Engineer: Our target is a phage tail assembly protein from Bacteroides, possibly just one domain of it, and our binder is a 78-residue minibinder.

Target sequence: MNKVILYGKEYPNRVTMGAMIDFKRETGKDVNEIGADMELLTMFMFCCVRSACRADEVTFDLGFERFADGIDLSEFNRFQESMATGGEDGSKKKGQERKL

Starting binder: MDFEQQMRRIRRNARRFRREARRDPAEAIFQADGQLAFAAVGVELFERDPSVSRRQKRRIRRAYRRFRRAVERVRRAQ

In silico complex, binder last:
Amino acid sequence: MNKVILYGKEYPNRVTMGAMIDFKRETGKDVNEIGADMELLTMFMFCCVRSACRADEVTFDLGFERFADGIDLSEFNRFQESMATGGEDGSKKKGQERKL
Amino acid sequence: MDFEQQMRRIRRNARRFRREARRDPAEAIFQADGQLAFAAVGVELFERDPSVSRRQKRRIRRAYRRFRRAVERVRRAQ
């Protein structure tokens, strides 16, 4: 399940080309330049959720600061689980999922 | 943040990357770049955690660097 829960609402989260484009525009950097920078990583997460919402026609009203305030360790780990199963965005059936 | 869970995540992502890079290297890199960013931040957090042993820190740094280098190797070939 590729979702994040912020302020009681579920939003899709996934990496899209739109997220990559938005991230480059907002930061001047490619994703491989994030390193260990928490602010850049948070901006990347924001771009992924905003873009996924746009693609799925889910209303996304949060600005960056409000989004960042909603990401606690629980949601940070949930994001990592979404990224860990990135290959499942492909064409595979999800009936036999492995969870961490 | 659980150390063994993060270690398993890095290793699983690295294995998946190696498989996917053979079929579609551009897509594999696309997915791996985000995974590497989360891993790098995670490693930094463990570096600052006094409950994590020096041996554990070395293990996860090595796993992260190995994954990063695999991705960069494929990127250079593109």
């Amino acid at each position: 399940m590729n979702k994040v829960i912020l302020y009681g609402k579920e939003y899709p989260n996934r990496v899209t080309m739109g997220a990559m484009i938005d991230f480059k525009r907002e930061t001047g950097k490619d994703v491989n330049e994030i390193g260990a920078d928490m602010e850049l990583l948070t901006m990347f997460m924001f771009c992924c959720v905003r873009s996924a919402c746009r693609a799925d026609e889910v209303t996304f009203d949060l600005g960056f600061e409000r989004f960042a305030d909603g990401i606690d360790l629980s949601e940070f780990n949930r994001f990592q689980e979404s990224m860990a199963t990135g290959g499942e965005d492909g064409s595979k059936k999800k009936g036999q999922e492995r969870k961490l | 943040m659980d150390f063994e869970q993060q270690m398993r995540r890095i290793r699983r992502n690295a294995r998946r990357f190696r498989r996917e890079a053979r079929r579609d290297p551009a897509e594999a890199i696309f997915q791996a770049d985000g995974q590497l960013a989360f891993a790098a931040v995670g490693v930094e957090l463990f570096e600052r955690d006094p409950s994590v042993s020096r041996r554990q820190k070395r293990r996860i740094r090595r796993a992260y660097r190995r994954f990063r280098r695999a991705v960069e190797r494929v990127r250079r070939a593109q």

Where does the binder sit?

Analyst: On a largely helical site. The target presents a hydrophobic surface including Met38, Leu41, Met45, Phe76, Phe79 and Met83, with polar Gln80 and Glu81 nearby. The binder's second helix lies across this surface, and its first helix runs beside target residues 80 to 84. All structures and binding changes here are computed predictions, not experimental observations.

Engineer: The first round is F30I, in the binder's second helix. What is there to begin with, and what happens?

Analyst: Phe30 rests against the target's Val15, Thr16, Met17 and Met20. With isoleucine the design ranks about the same, so the baseline stays. Ile30 reaches only Met20, and the binder's Ala40 loses contact with target Ala36. The ring's extra reach apparently adds little.

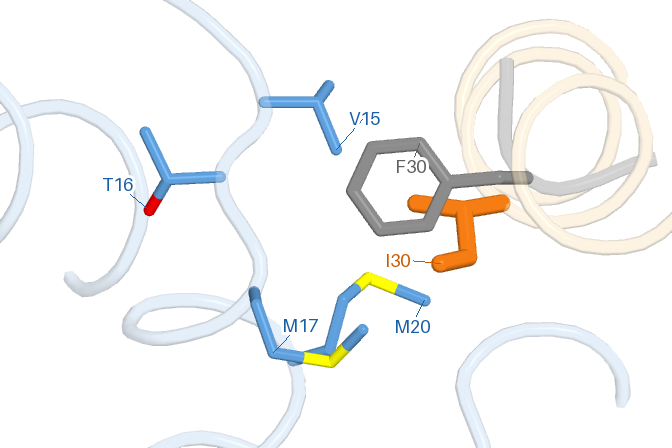
F30I beside target Val15, Thr16, Met17 and Met20, with the old side chain in gray, the new one in orange and target residues in blue. The close-ups each come from a single predicted structure, whose polar contacts are dashed; the text follows the consensus of the predictions, so the two can differ.

Engineer: What about R9I, in the first helix?

Analyst: Arg9 hydrogen-bonds to target Gln80, forms a salt bridge with Glu81, and lies against both and Ala84. Predicted affinity increases, and R9I enters the baseline. Ile9 still touches Gln80 and Glu81, while the binder's Arg12 takes up the salt bridge. A compact hydrophobic side chain may cover the nonpolar stems of those two residues while a neighbor supplies the charge.

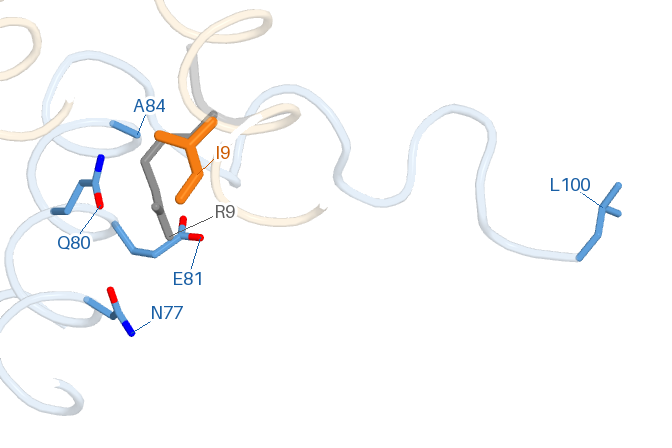
R9I with target Asn77, Gln80, Glu81 and Ala84.

Engineer: How does F30I fare now that Ile9 is present?

Analyst: Phe30 starts with the same four target partners, Val15 through Met17 and Met20. Predicted affinity is essentially unchanged, and phenylalanine stays. Isoleucine again keeps only Met20, and this time the binder's Leu45 loses target Met38. A smaller hydrophobic residue seems adequate here.

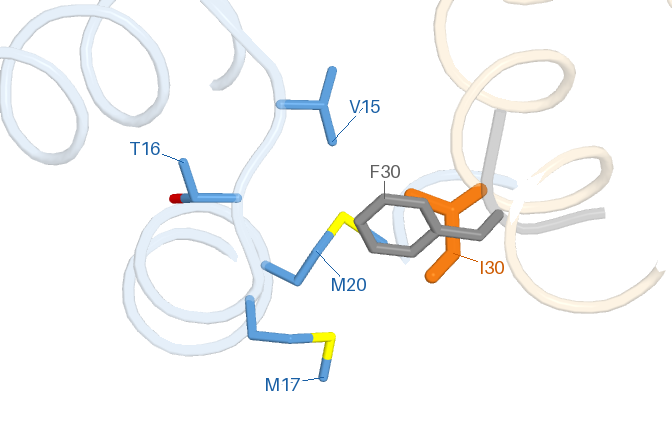
F30I against target Val15, Thr16, Met17 and Met20.

Engineer: Next come R12Y and V41M together.

Analyst: Arg12 holds the salt bridge to target Glu81, and Val41, in the second helix, nestles among target Ala36, Met38, Leu41 and Phe76. The pair ranks far worse and is dropped. No reliable binding arrangement emerges, so there are no new contacts to read. Tyrosine cannot form the salt bridge and methionine may crowd the valine's space, but their effects cannot be separated.

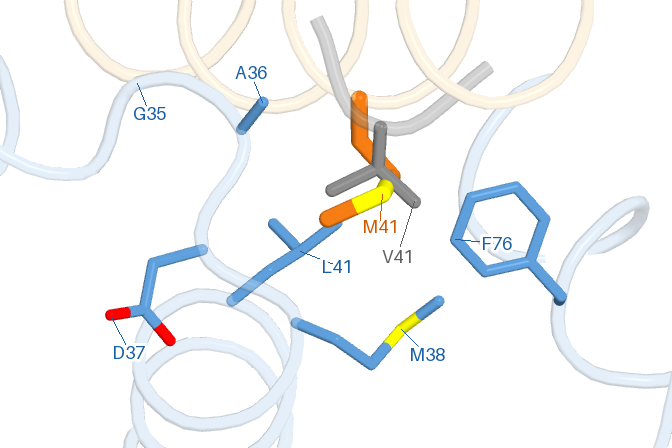
V41M among target Ala36, Met38, Leu41 and Phe76.

Engineer: And if V41M is paired with R16E?

Analyst: Val41 has those same partners, and Arg16, in the first helix, hydrogen-bonds to the backbone of target Ala84. This combination is expected to hurt greatly, so the baseline holds. Glu16 makes no lasting contact. Met41 keeps the valine's partners and adds Asp37, but binder Ala40 and Leu45 lose target Ala36 and Met38, respectively. Methionine may nudge the helix away, and glutamate cannot donate arginine's hydrogen bond. V41M is common to both rounds, though it is never tested alone.

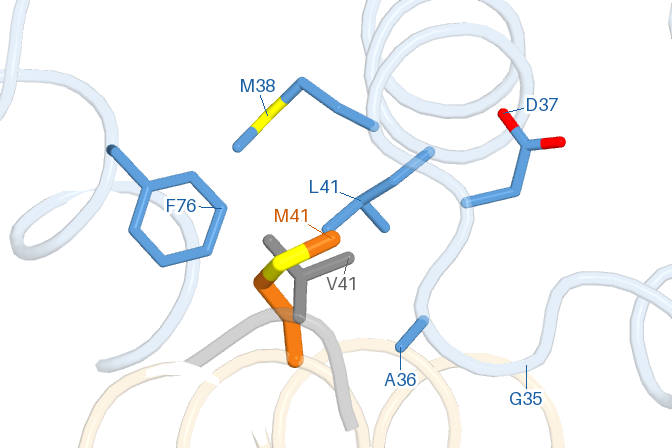
V41M with target Ala36, Asp37, Met38, Leu41 and Phe76.

Engineer: What do E20K and D33S do?

Analyst: Glu20, in the first helix, has no consistent target partner, while Asp33, in the second, lies against target Val31 and Asn32. Predicted affinity decreases sharply, and neither mutation is kept. Lys20 also stays clear of the target, and Ser33 retains only Val31. Losing Asn32 may matter, as may removing two negative charges and adding a positive one on an arginine-rich binder. Either mutation could be responsible.

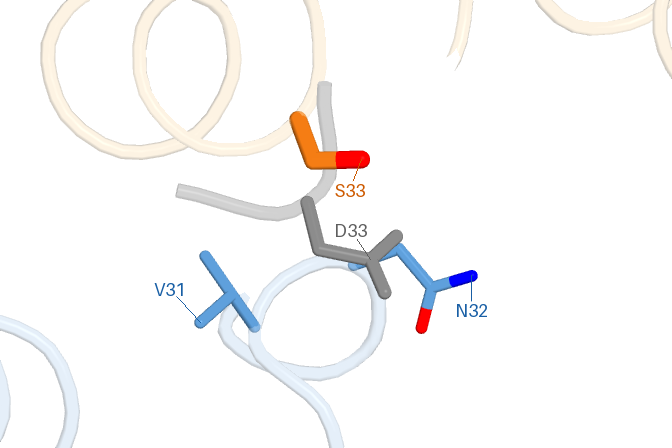
D33S next to target Val31 and Asn32.

Engineer: Take F38I on its own.

Analyst: The binder's Phe38 sits amid target Leu41, Met45, Phe76, Phe79, Gln80 and Met83. The mutant ranks far worse, so phenylalanine remains. The prediction no longer settles on a dependable complex. Isoleucine is hydrophobic too, but it probably cannot fill a pocket that suits a broad aromatic ring.

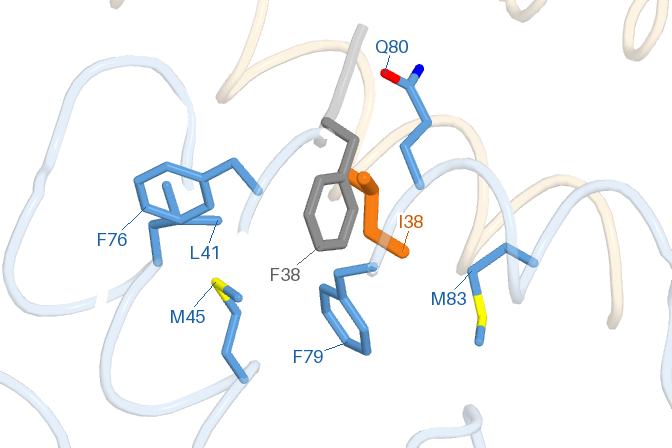
F38I amid target Leu41, Met45, Phe76, Phe79, Gln80 and Met83.

Engineer: What happens with V41A?

Analyst: Val41 contacts target Ala36, Met38, Leu41 and Phe76. Trimming it brings a large decrease in predicted affinity, and the baseline is unchanged. The binder's placement becomes uncertain. Removing two methyl groups likely leaves a gap in the hydrophobic center of the interface.

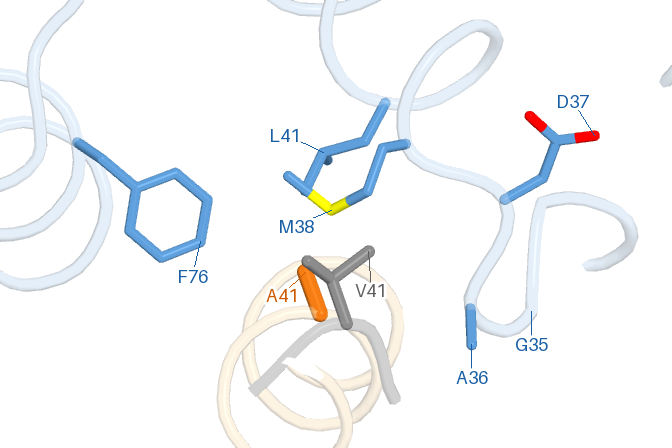
V41A surrounded by target Ala36, Met38, Leu41 and Phe76.

Engineer: Now M1L with E20L.

Analyst: In the current baseline Met1, at the binder's N-terminus, touches target Leu73 and Phe76, and Glu20 has no regular contact. Together the mutations are expected to help, and both are carried forward. Leu1 touches only Phe76, and Leu20 finds no steady partner, so the contacts do not explain the gain. Leucine at 20 might stabilize the binder's own helix, but that is conjecture.

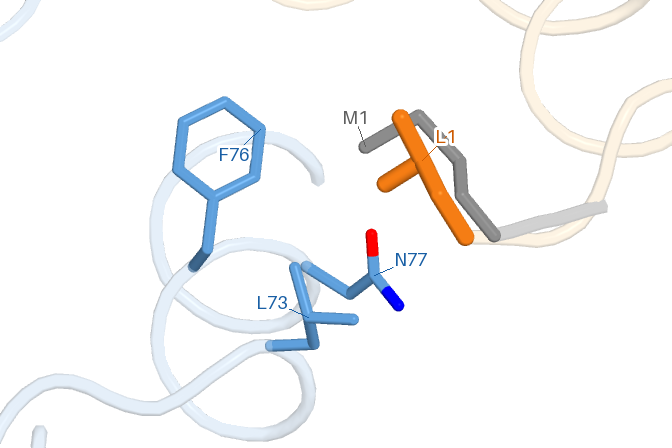
M1L near target Leu73, Phe76 and Asn77.

Engineer: Does Q31E make a difference?

Analyst: Gln31, in the second helix, only grazes target Met83 and Gly87. The ranking hardly moves, and glutamine stays. Glu31 brushes Met83 and Thr85, so the position seems too peripheral for the added charge to count.

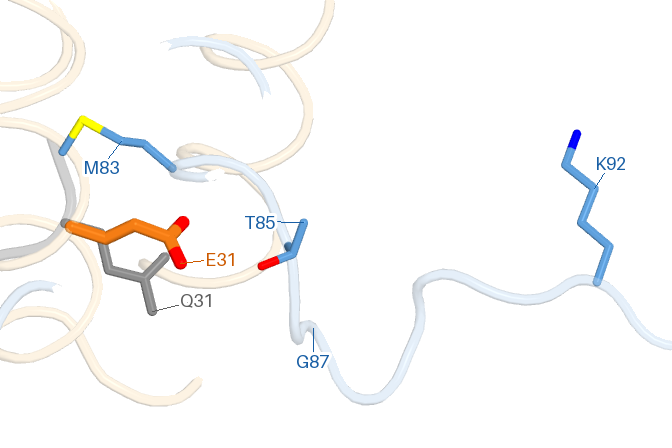
Q31E near target Met83, Thr85, Gly87 and Lys92.

Engineer: What about F38L together with A39G?

Analyst: Phe38 occupies the pocket lined by target Leu41, Met45, Phe76, Phe79 and Met83, and its neighbor Ala39 just reaches target Gln80. Predicted affinity decreases steeply, and both are discarded. The binder has no trustworthy position on the target. Loss of the ring would fit the F38I result, but glycine can also loosen a helix, so leucine cannot take all the blame.

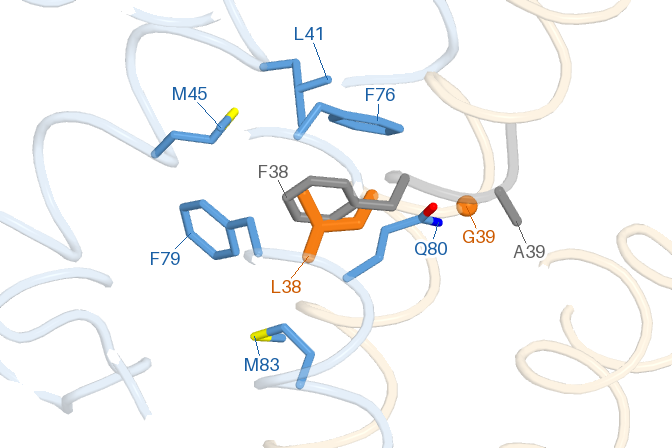
F38L and A39G with target Leu41, Met45, Phe76, Phe79, Gln80 and Met83.

Engineer: Then E27Q and G34P, both in the second helix.

Analyst: Glu27 has no stable target contact, and Gly34 makes only glancing contact with target Val31, Phe44 and Met83. The design ranks better and becomes the baseline. Gln27 remains unengaged, while Pro34 sits snugly against all three of glycine's neighbors. Proline often disrupts helices, but here its ring plausibly fills a small hydrophobic hollow. The contacts point to G34P, although a contribution from E27Q cannot be excluded.

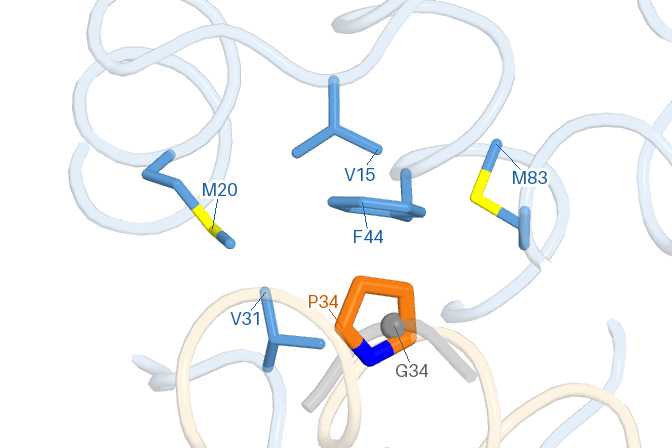
G34P with target Val15, Met20, Val31, Phe44 and Met83.

Engineer: How does V41W do?

Analyst: Val41 still lies among target Ala36, Met38, Leu41 and Phe76. Tryptophan is expected to hurt badly, so valine is retained. Trp41 gives up Ala36 and reaches Leu73. Elsewhere, binder Leu45 loses target Met38, and binder Phe30 gains target Thr16. The bulky ring probably shifts the helix. Given the alanine and methionine results, this position appears to need something close to valine's size and shape.

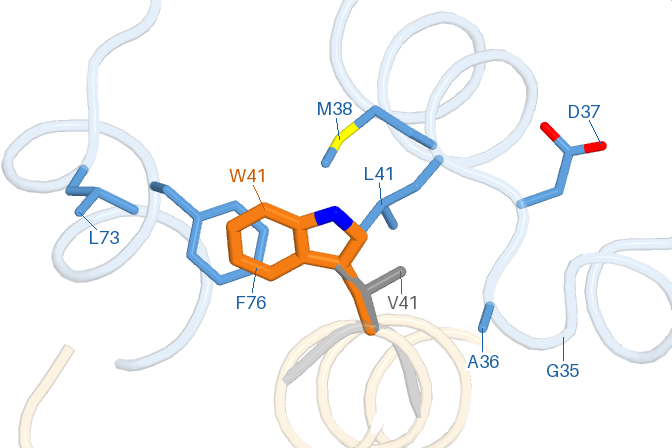
V41W among target Ala36, Met38, Leu41, Leu73 and Phe76.

Engineer: And Q31E on this baseline?

Analyst: Gln31 now skims target Gly86 and Gly87. The mutation is expected neither to help nor to hurt, and it is not adopted. Glu31 has no persistent contact, again suggesting a position at the fringe of the site.

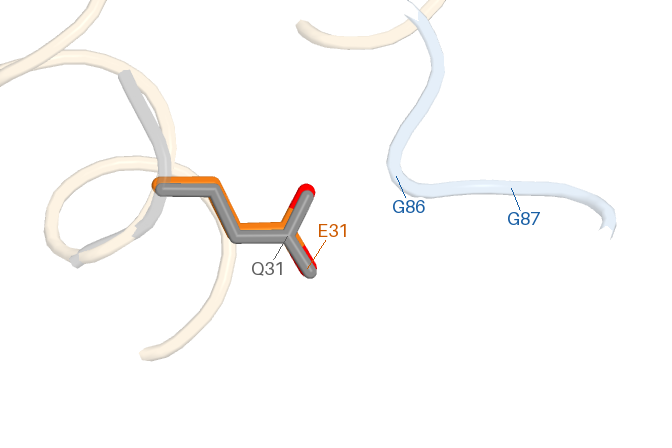
Q31E beside target Gly86 and Gly87.

Engineer: What does L45M change?

Analyst: Leu45, farther along the second helix, leans on target Met38. Predicted affinity stays about level, and leucine remains. Met45 of the binder makes light contact with target Met38 and Leu73, perhaps trading one firm contact for two looser ones.

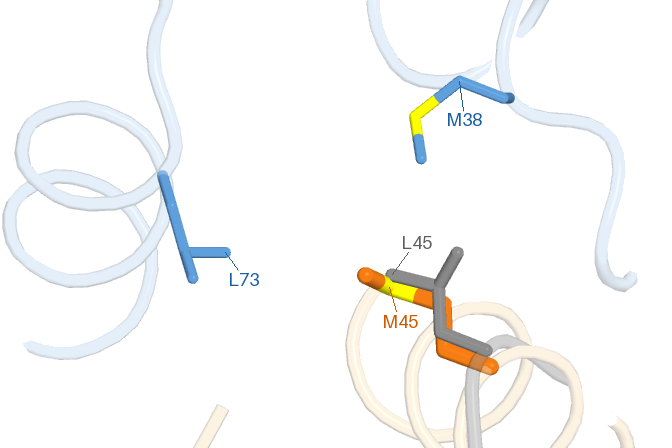
L45M with target Met38 and Leu73.

Engineer: What about L1M, which restores the original residue?

Analyst: Leu1 rests on target Phe76. The reversion ranks about the same, so the baseline keeps leucine. Methionine touches Phe76 as well. This hints that E20L supplied the earlier paired gain, though the binder has changed elsewhere since then.

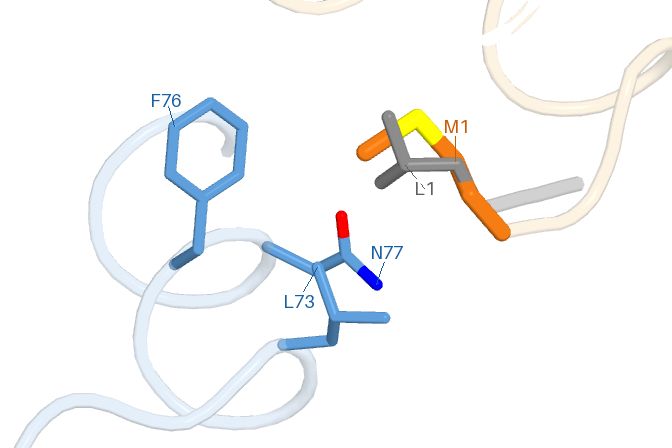
L1M near target Leu73, Phe76 and Asn77.

Engineer: Which design comes out best overall?

Analyst: The one carrying M1L, R9I, E20L, E27Q and G34P. It ranks far better than the start, and its interface is predicted with confidence.

Final binder: LDFEQQMRIIRRNARRFRRLARRDPAQAIFQADPQLAFAAVGVELFERDPSVSRRQKRRIRRAYRRFRRAVERVRRAQ

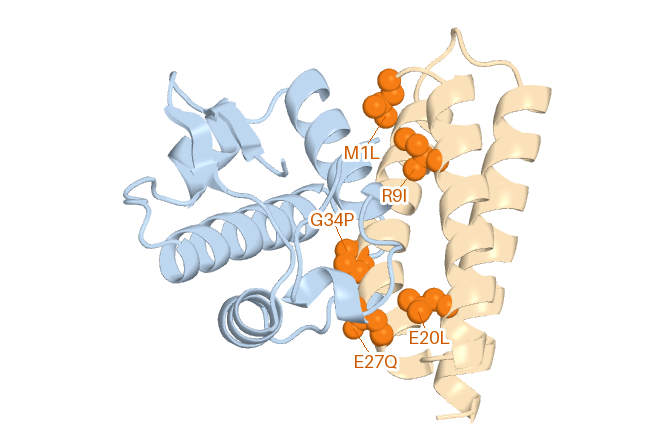
The whole final complex, with the target in pale blue, the binder in pale orange and side chains that differ from the start as orange spheres.

Engineer: So what does this target want from a binder?

Analyst: The predictions favor a closely fitted hydrophobic center on the second helix. That means an aromatic ring at binder position 38, in the pocket around target Phe76, Phe79 and Met83, and valine at 41, against target Met38 and Leu41. Proline at 34, facing target Val31 and Phe44, is also favored, at least alongside Gln27.

On the first helix, they favor isoleucine at 9, against target Gln80 and Glu81. Binder Arg12 pairs with Glu81, and Arg16 bonds to the target's Ala84 backbone. Those arginines and Asp33 seem worth keeping, though each is only changed in a pair. Binder positions 1, 30 and 45 accept the hydrophobic swaps tried, and 31 takes glutamine or glutamate. The predictions argue most clearly against replacing the ring at 38 with a smaller aliphatic side chain, and against making 41 either smaller or much bulkier.